Interviewer: The target is a bacterial 4-carboxymuconolactone decarboxylase: MFADVWERPGLSPRDRSLVTVSVLAALYRTEQVEFHLGVALDNGLSVEELSEAITHLAFYAGWPNAMNTITQLKKIADERGI

The starting binder is an antibody Fv: VH: QVQLQESGPGLVKPSETLSLTCTVSGFTSSIYLYHWVRQAPGKGLEWLGVISRSGLTIYNTPFTSRLTISVDTSKNQFSLKLSSVTAADTAVYYCARGDLGFIAHWGQGTLVTVSS VL: EIVLTQSPDFQSVTPKEKVTITCRASQSVSNFLHWYQQKPDQSPKLLIKHASTLASGIPSRFSGSGSGTDFTLTINSLEAEDAATYYCQQSYSPPATFGQGTKLEIK

Predicted structure:
Amino acid sequence: MFADVWERPGLSPRDRSLVTVSVLAALYRTEQVEFHLGVALDNGLSVEELSEAITHLAFYAGWPNAMNTITQLKKIADERGI
Amino acid sequence: QVQLQESGPGLVKPSETLSLTCTVSGFTSSIYLYHWVRQAPGKGLEWLGVISRSGLTIYNTPFTSRLTISVDTSKNQFSLKLSSVTAADTAVYYCARGDLGFIAHWGQGTLVTVSS
Amino acid sequence: EIVLTQSPDFQSVTPKEKVTITCRASQSVSNFLHWYQQKPDQSPKLLIKHASTLASGIPSRFSGSGSGTDFTLTINSLEAEDAATYYCQQSYSPPATFGQGTKLEIK
Repeated sequence: MFADVWERPGLSPRDRSLVTVSVLAALYRTEQVEFHLGVALDNGLSVEELSEAITHLAFYAGWPNAMNTITQLKKIADERGI
Repeated sequence: QVQLQESGPGLVKPSETLSLTCTVSGFTSSIYLYHWVRQAPGKGLEWLGVISRSGLTIYNTPFTSRLTISVDTSKNQFSLKLSSVTAADTAVYYCARGDLGFIAHWGQGTLVTVSS
Repeated sequence: EIVLTQSPDFQSVTPKEKVTITCRASQSVSNFLHWYQQKPDQSPKLLIKHASTLASGIPSRFSGSGSGTDFTLTINSLEAEDAATYYCQQSYSPPATFGQGTKLEIK
């Protein structure tokens, strides 16, 4: 469907994942952010880099949004053994 | 384990600026937030504010005009400045580390007395 | 700002008894409610995180329950060393706020 957008050269898949996770967290889209945290890891973002991004967005989008997202990141990291 | 230690003057004159520094064993992960919490003698805990490793801050509403929290990761420190102090600012001041949710590690606290 | 009201303010308790402390939030905090113990002349210590999860090293006689606005800390068979002041804290929305505290003393 939108694989074309992800392949466009203007942003890397890694950078696109960072944007995507941030927007989904800010919109409180719990299931979609869970899926896209996994995609972000697959696209080369580390748990530490995602943790930094989520902590940063807490100050703009809200603590509940960030807490939901960081909790899901910790769950995924545990499941993957990372 | 993370170590946090408050330092600064124990006595401050009214109308002056209370200044404290917290030395941290390291700024290891971006998920941690760094808090100042105080406790007046015989009273409860009062959250003052928080700073991220990158310098983003949130202050408790009554303190927004008087409080500055800052961080210097190169020195492993974050600090508190509270201007225009009165006797009501006499308290034990704690620095602490938590994640976005709970505050897991606390310094030992330092008593600051505001008196003439 | 979210106000946390604890009950009771003070309780004199007998060892081996079950003790219950409540925390009521002025609006829902989901499960972002945490409990701390503070002994005289000491820093607070985290007991319970996210309403019901014991912090590392905390004895199993401590438990927490609740969600939304009504939360409970339970001590199942009080020990003398549990004489302390207990605080709830919410992390749902800035500013972080604490309850006023509940002081437990041994009879």

Where do they meet?

Designer: On a mostly helical surface, where the target's Phe59, Trp63, Pro64, Met67 and Ile70 form a hydrophobic patch, with Glu52, Thr55 and His56 alongside. All structures and binding outcomes here are computed predictions, not measurements. H: and L: mark the antibody's heavy and light chains, target residues have no prefix, and numbering is sequential along each chain.

Interviewer: The first variant has tyrosine in place of H:Val50, which rests against Trp63, and asparagine in place of H:Ser54, which grazes Glu52. Is binding lost?

Designer: Yes, predicted binding declines sharply. No reliable pose emerges, so I can only infer that tyrosine may be too bulky beside Trp63. The starting design remains our reference, the best so far.

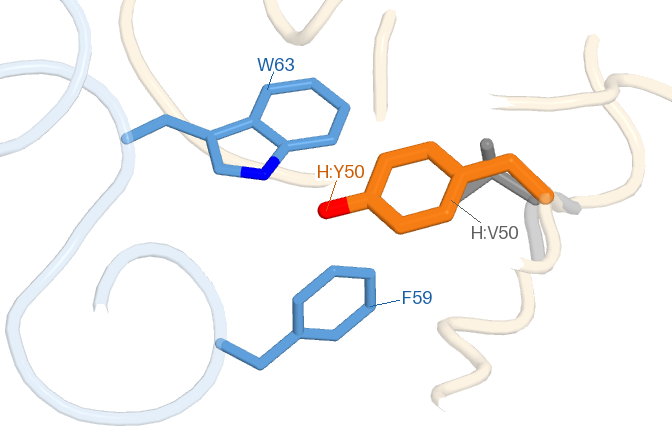
Tyrosine in place of H:Val50, overlaid on the reference pose near Phe59 and Trp63, with the old side chain gray, the new one orange and target residues blue. Dashes in these pictures mark polar contacts in a single prediction; the text counts only contacts that most of the models share.

Interviewer: Take serine in place of L:Pro94 and arginine in place of L:Ala96. The proline lies against Trp63, which the alanine only brushes. Is that likely to be harmful?

Designer: No, likely beneficial, with a large predicted gain. L:Ser94 hydrogen-bonds to Trp63 and L:Arg96 packs against it, while H:Val50 gains Phe59 and H:Leu100 gains Thr55 and Ile70. Tryptophan offers both a ring NH and a broad face, so a hydroxyl and a long side chain plausibly suit it. Both mutations enter the reference, sharing the credit.

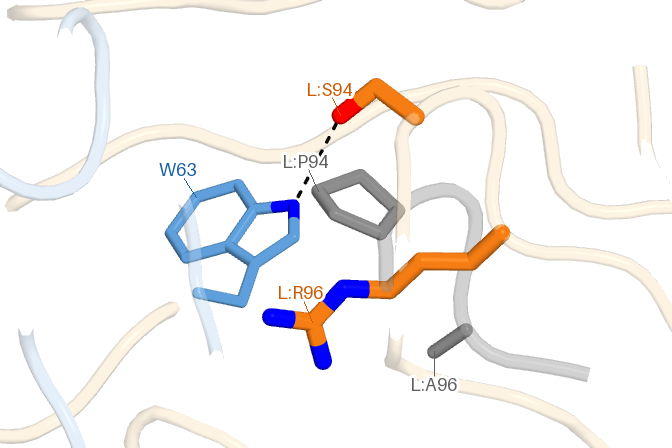
Serine in place of L:Pro94 and arginine in place of L:Ala96, beside Trp63.

Interviewer: H:Ser30 touches Glu52, hydrogen-bonds to its backbone and uses its own backbone to bond with Thr55. H:Leu33 contacts Phe59 and Trp63. We are deciding what to keep, so should lysine in place of H:Ser30 with arginine in place of H:Leu33 bind worse?

Designer: Yes, it is predicted to be far worse than the reference, with no dependable placement. Burying arginine's charge where leucine meets the rings may be costly, though lysine could contribute.

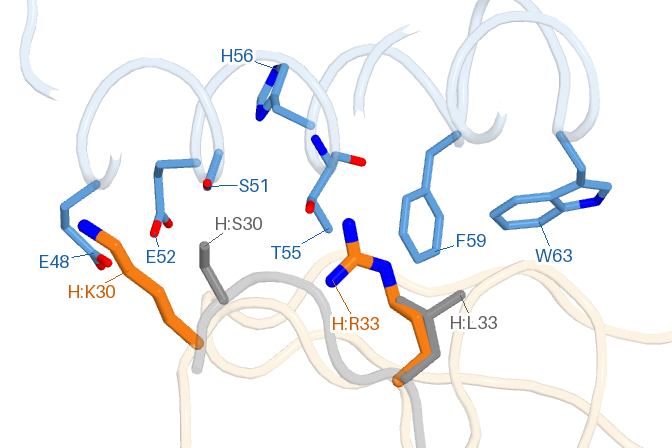
Arginine at H:33 and lysine at H:30, overlaid on the reference pose near Glu52, Thr55, Phe59 and Trp63.

Interviewer: H:Leu56 sits against His56 and Phe59, and L:Phe32 against Pro64 and Met67. Should threonine in place of H:Leu56 with tyrosine in place of L:Phe32 be avoided?

Designer: Yes, modelled binding drops steeply, and the new contacts are uncertain. Threonine may cover less of Phe59, or tyrosine's hydroxyl may fit poorly among nonpolar neighbours.

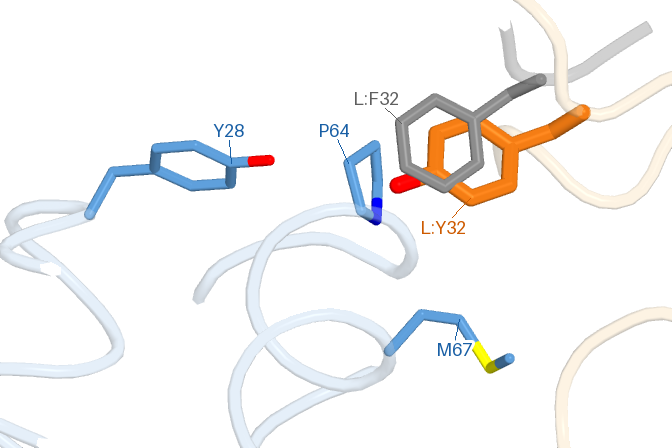
Tyrosine in place of L:Phe32, with Tyr28, Pro64 and Met67.

Interviewer: Is binding lost with valine in place of H:Leu33 and glycine in place of H:Ser54? The leucine spans Phe59 and Trp63, and the serine skims Glu52.

Designer: Yes, computed binding declines greatly. Valine keeps only Phe59, and glycine makes no lasting contact. H:Ile58 also loses Trp63, although H:Leu100 picks it up. Valine seems too short to span both rings, and glycine may loosen its loop.

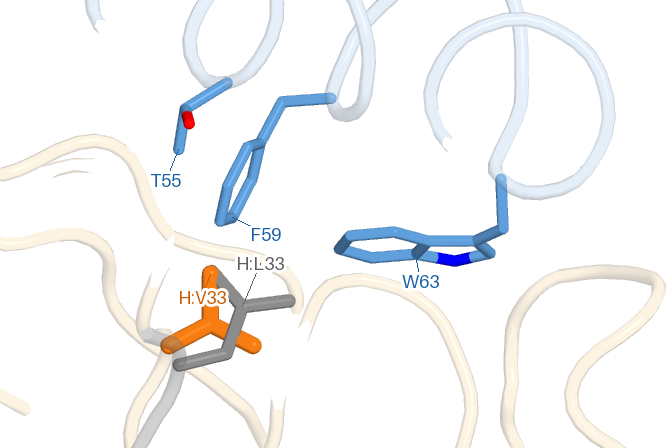
Valine in place of H:Leu33, with Thr55, Phe59 and Trp63.

Interviewer: Consider glutamine in place of that same H:Leu33, plus leucine in place of H:Asp99, which touches Met67. Is this likely to hurt?

Designer: Yes, the prediction is that it hurts badly, leaving no clear pose. Glutamine has the length, but its polar amide may suit the aromatic patch poorly. I cannot separate that from the loss of the aspartate.

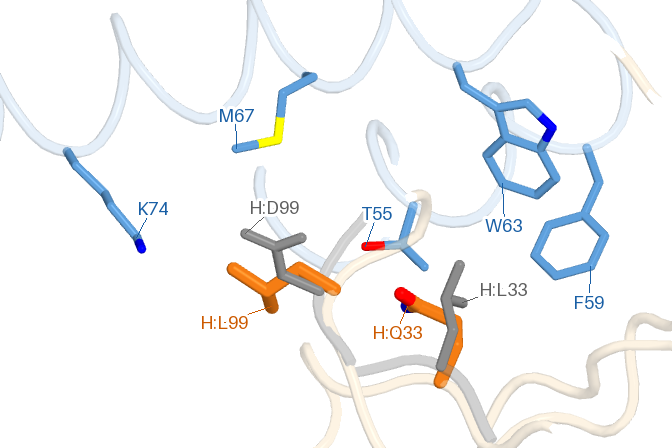
Glutamine at H:33 and leucine at H:99, overlaid on the reference pose near Phe59, Trp63 and Met67.

Interviewer: H:Leu100 nestles among Thr55, Ala66, Met67 and Ile70, while L:Ser93 just reaches Trp63. In choosing what to keep, should we expect worse binding with aspartate in place of H:Leu100 and valine in place of L:Ser93?

Designer: Yes, expect far worse than the reference. The complex is too uncertain to read, but a carboxylate would probably pay heavily for shedding water in that largely nonpolar spot.

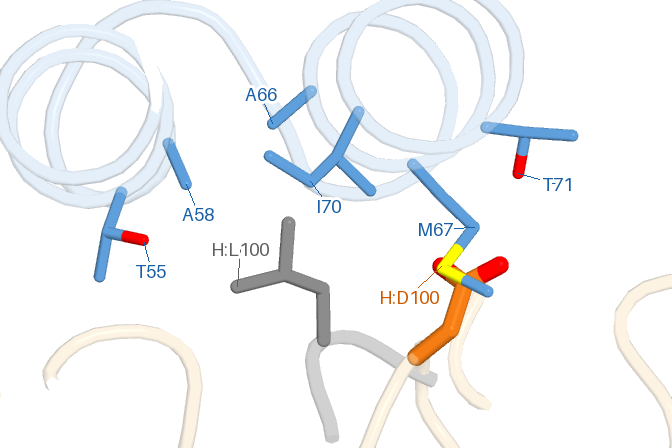
Aspartate in place of H:Leu100, overlaid on the reference pose near Thr55, Ala66, Met67 and Ile70.

Interviewer: Should we avoid lysine in place of H:Ser30 with histidine in place of H:Arg53? The serine bonds with Glu52 and Thr55, and the arginine forms a salt bridge with Glu52.

Designer: Yes, predicted binding falls a long way, with no settled arrangement. Histidine is shorter and mostly uncharged, so it probably cannot maintain the bridge. Lysine has now appeared in two poor variants and may itself crowd the helix.

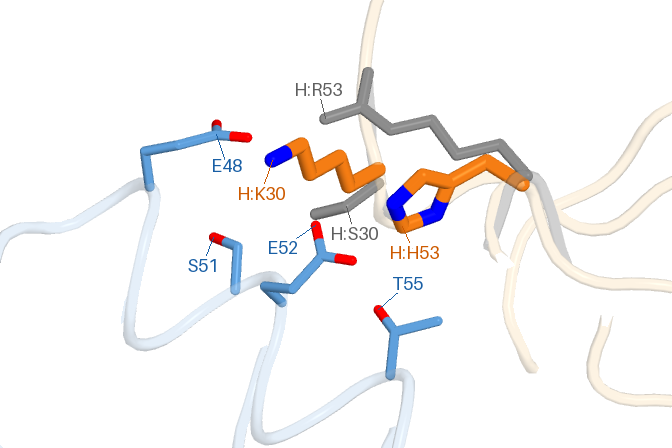
Lysine at H:30 and histidine at H:53, overlaid on the reference pose near Glu48, Ser51, Glu52 and Thr55.

Interviewer: Now put lysine in place of H:Leu100, which contacts the patch around Met67, and asparagine in place of L:Arg96, which lies against Trp63. Is binding lost?

Designer: Yes, it declines severely in the prediction, and no trustworthy pose remains. Variants with either charge at H:100 fare badly, suggesting a need for a nonpolar residue. Asparagine may also fall short of Trp63.

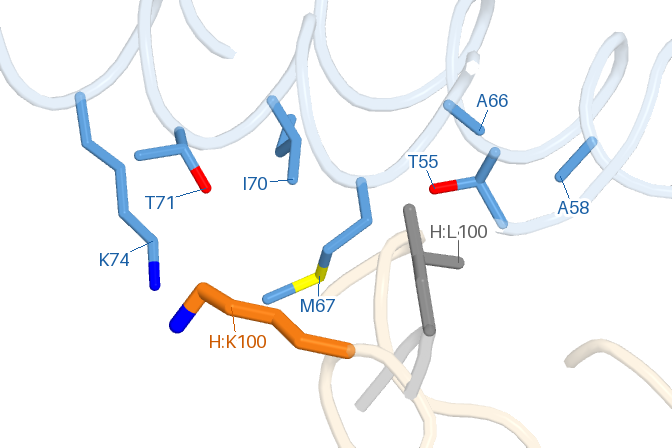
Lysine in place of H:Leu100, overlaid on the reference pose near Ala66, Met67, Ile70 and Lys74.

Interviewer: H:Thr57 hardly contacts Phe59, whereas L:Phe32 covers Pro64 and Met67. Is leucine in place of H:Thr57 with valine in place of L:Phe32 likely to be harmful?

Designer: Yes, likely very harmful to modelled binding. There are no dependable contacts to inspect, but valine probably cannot replace the ring's broad surface.

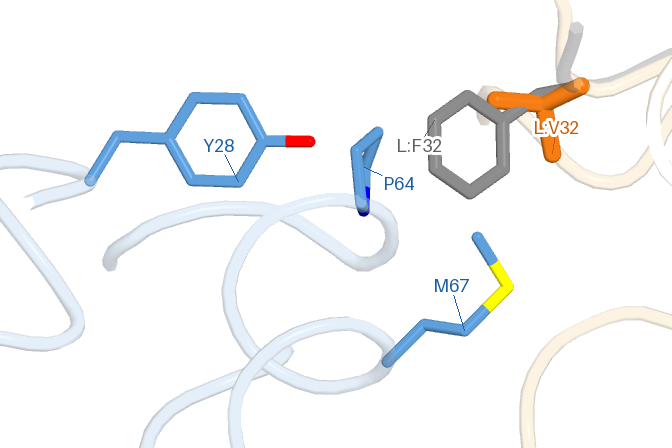
Valine in place of L:Phe32, with Tyr28, Pro64 and Met67.

Interviewer: Next is alanine in place of H:Ser30, the partner of Glu52 and Thr55, and proline in place of H:Phe102, which has no consistent target contact. For our selection, should this bind worse than the reference?

Designer: No, it is predicted to bind better. Alanine gives up the hydrogen bond to Glu52 but rests against Ser51 and Glu52, keeping the backbone bond to Thr55. So the hydroxyl appears dispensable. Proline makes no consistent contact either, but it may reshape its loop, since H:Leu100 trades Thr55 for Trp63. Either mutation could explain the gain, and both join the reference.

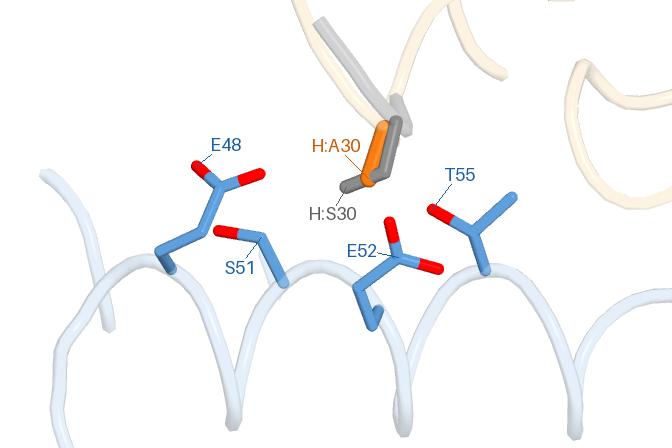
Alanine in place of H:Ser30, with Glu48, Ser51, Glu52 and Thr55.

Interviewer: Should proline in place of H:Arg53 with asparagine in place of H:Leu56 be avoided? The arginine pairs with Glu52, and the leucine meets His56 and Phe59.

Designer: Yes, computed binding drops sharply. Asparagine hydrogen-bonds to His56 and still touches Phe59, but proline has no stable contact. The new bond apparently cannot offset losing the salt bridge, and proline may also strain the loop.

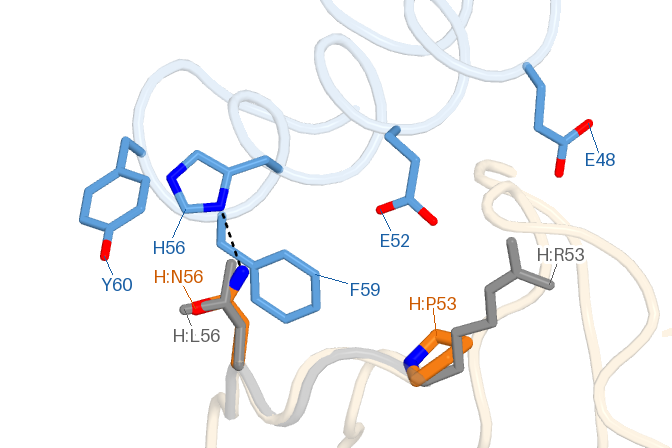
Asparagine at H:56 and proline at H:53, with Glu52, His56 and Phe59.

Interviewer: H:Val50 contacts Phe59 and Trp63, and L:Ser91 brushes Trp63 and Pro64. Is binding lost with methionine in place of H:Val50 and leucine in place of L:Ser91?

Designer: Yes, predicted binding declines. Methionine keeps Trp63 but loses Phe59, and the new leucine only grazes Trp63. Both L:Arg96 and H:Leu100 lose Trp63, the latter regaining Thr55. The extra bulk seems to disturb the fit around the tryptophan.

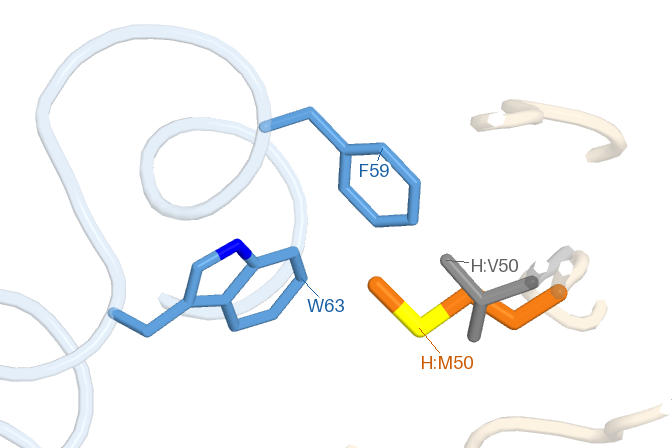
Methionine in place of H:Val50, with Phe59 and Trp63.

Interviewer: Suppose methionine in place of H:Val50 comes with valine in place of L:Arg96, so that two residues touching Trp63 change. Is that likely to be harmful?

Designer: Yes, the expected harm is large, with no convincing pose. This suggests that arginine's reach matters, though no variant changes it alone.

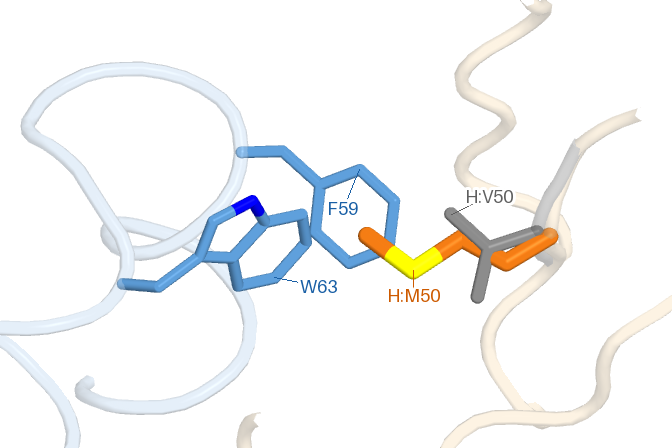
Methionine in place of H:Val50, overlaid on the reference pose near Phe59 and Trp63.

Interviewer: H:Ile31 leans on Ile70, and H:Leu56 on His56 and Phe59. As we weigh what to keep, should histidine in place of H:Ile31 with phenylalanine in place of H:Leu56 bind worse?

Designer: Yes, far worse than the reference, by prediction. Histidine keeps Ile70 and also touches and hydrogen-bonds to Lys74, phenylalanine keeps leucine's partners, and H:Asp99 gains Met67. However, H:Val50 loses Phe59 and H:Leu100 loses Trp63. Those central losses may outweigh the gains, though the contacts do not fully explain so large a drop.

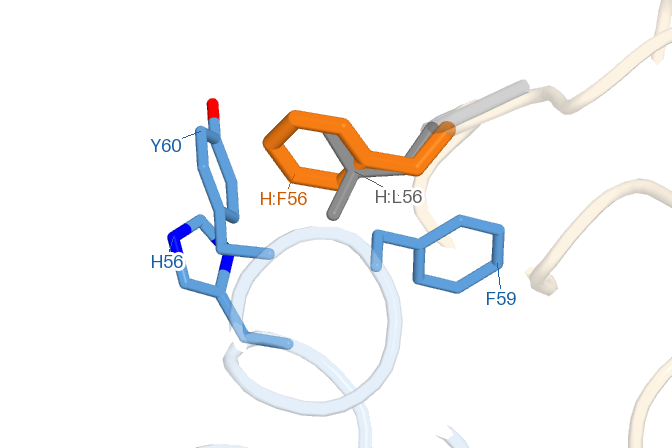
Phenylalanine in place of H:Leu56, with His56, Phe59 and Tyr60.

Interviewer: Should phenylalanine in place of both H:Leu56 and H:Leu100 be avoided? The first meets His56 and Phe59, and the second Trp63, Ala66, Met67 and Ile70.

Designer: Yes, modelled binding drops. The rings keep those partners, with H:Phe56 adding Tyr60 and H:Phe100 adding Ile54, Thr55 and Ala58. Meanwhile, Ser51 passes from H:Ala30 to H:Ile31, H:Val50 loses Phe59, and L:Arg96 loses Trp63. Larger side chains may win contacts by displacing their neighbours.

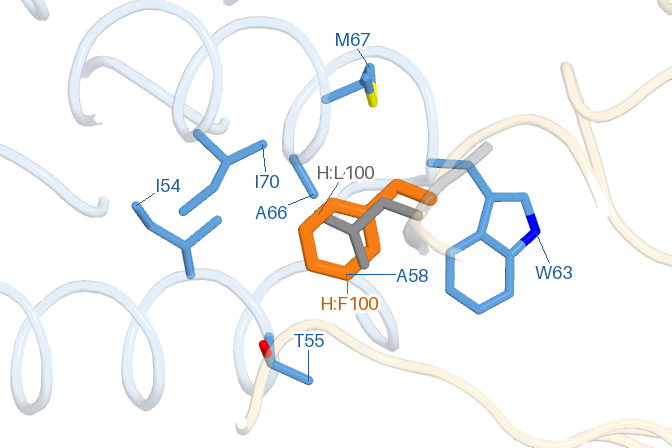
Phenylalanine in place of H:Leu100, with Ile54, Thr55, Ala58, Trp63, Met67 and Ile70.

Interviewer: Which design is best overall?

Designer: The one with serine at L:94, arginine at L:96, alanine at H:30 and proline at H:102. It has a well-defined modelled interface and is predicted to bind far better than the start: VH: QVQLQESGPGLVKPSETLSLTCTVSGFTSAIYLYHWVRQAPGKGLEWLGVISRSGLTIYNTPFTSRLTISVDTSKNQFSLKLSSVTAADTAVYYCARGDLGPIAHWGQGTLVTVSS VL: EIVLTQSPDFQSVTPKEKVTITCRASQSVSNFLHWYQQKPDQSPKLLIKHASTLASGIPSRFSGSGSGTDFTLTINSLEAEDAATYYCQQSYSSPRTFGQGTKLEIK

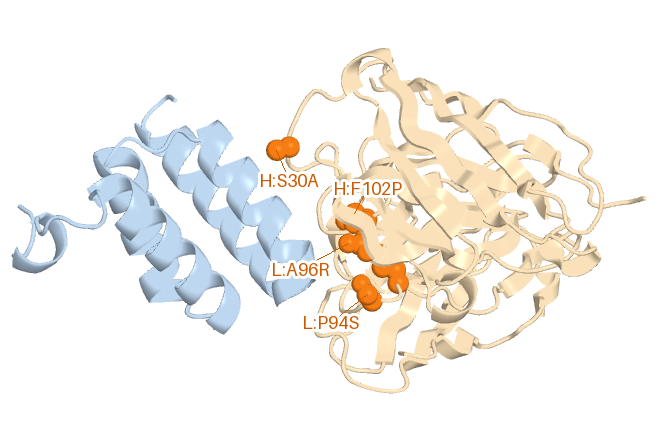
The whole final complex, with the target pale blue, the binder pale orange and side chains that differ from the start as orange spheres.

Interviewer: What does this target want from a binder?

Designer: The predictions favor medium-sized nonpolar side chains around Phe59 and Trp63, supplied by H:Leu33, H:Val50, H:Leu56 and H:Ile58, with H:Leu100 extending to Met67 and Ile70. They also favor giving Trp63 a hydrogen-bond partner at L:94 and a long side chain at L:96, and keeping the rings of L:Phe32 and L:Tyr92 against Pro64. At the polar edge, they favor a small residue at H:30 and the salt bridge from H:Arg53 to Glu52.

They disfavor charge at H:33 or H:100, a shorter or polar residue at H:33, extra bulk at H:50, and either polar or aromatic replacements at H:56. Because the mutations come in pairs, each of these preferences is an inference. Overall, the predictions favor preserving the shared packing around Phex59 and Trp63 over adding contacts at its expense.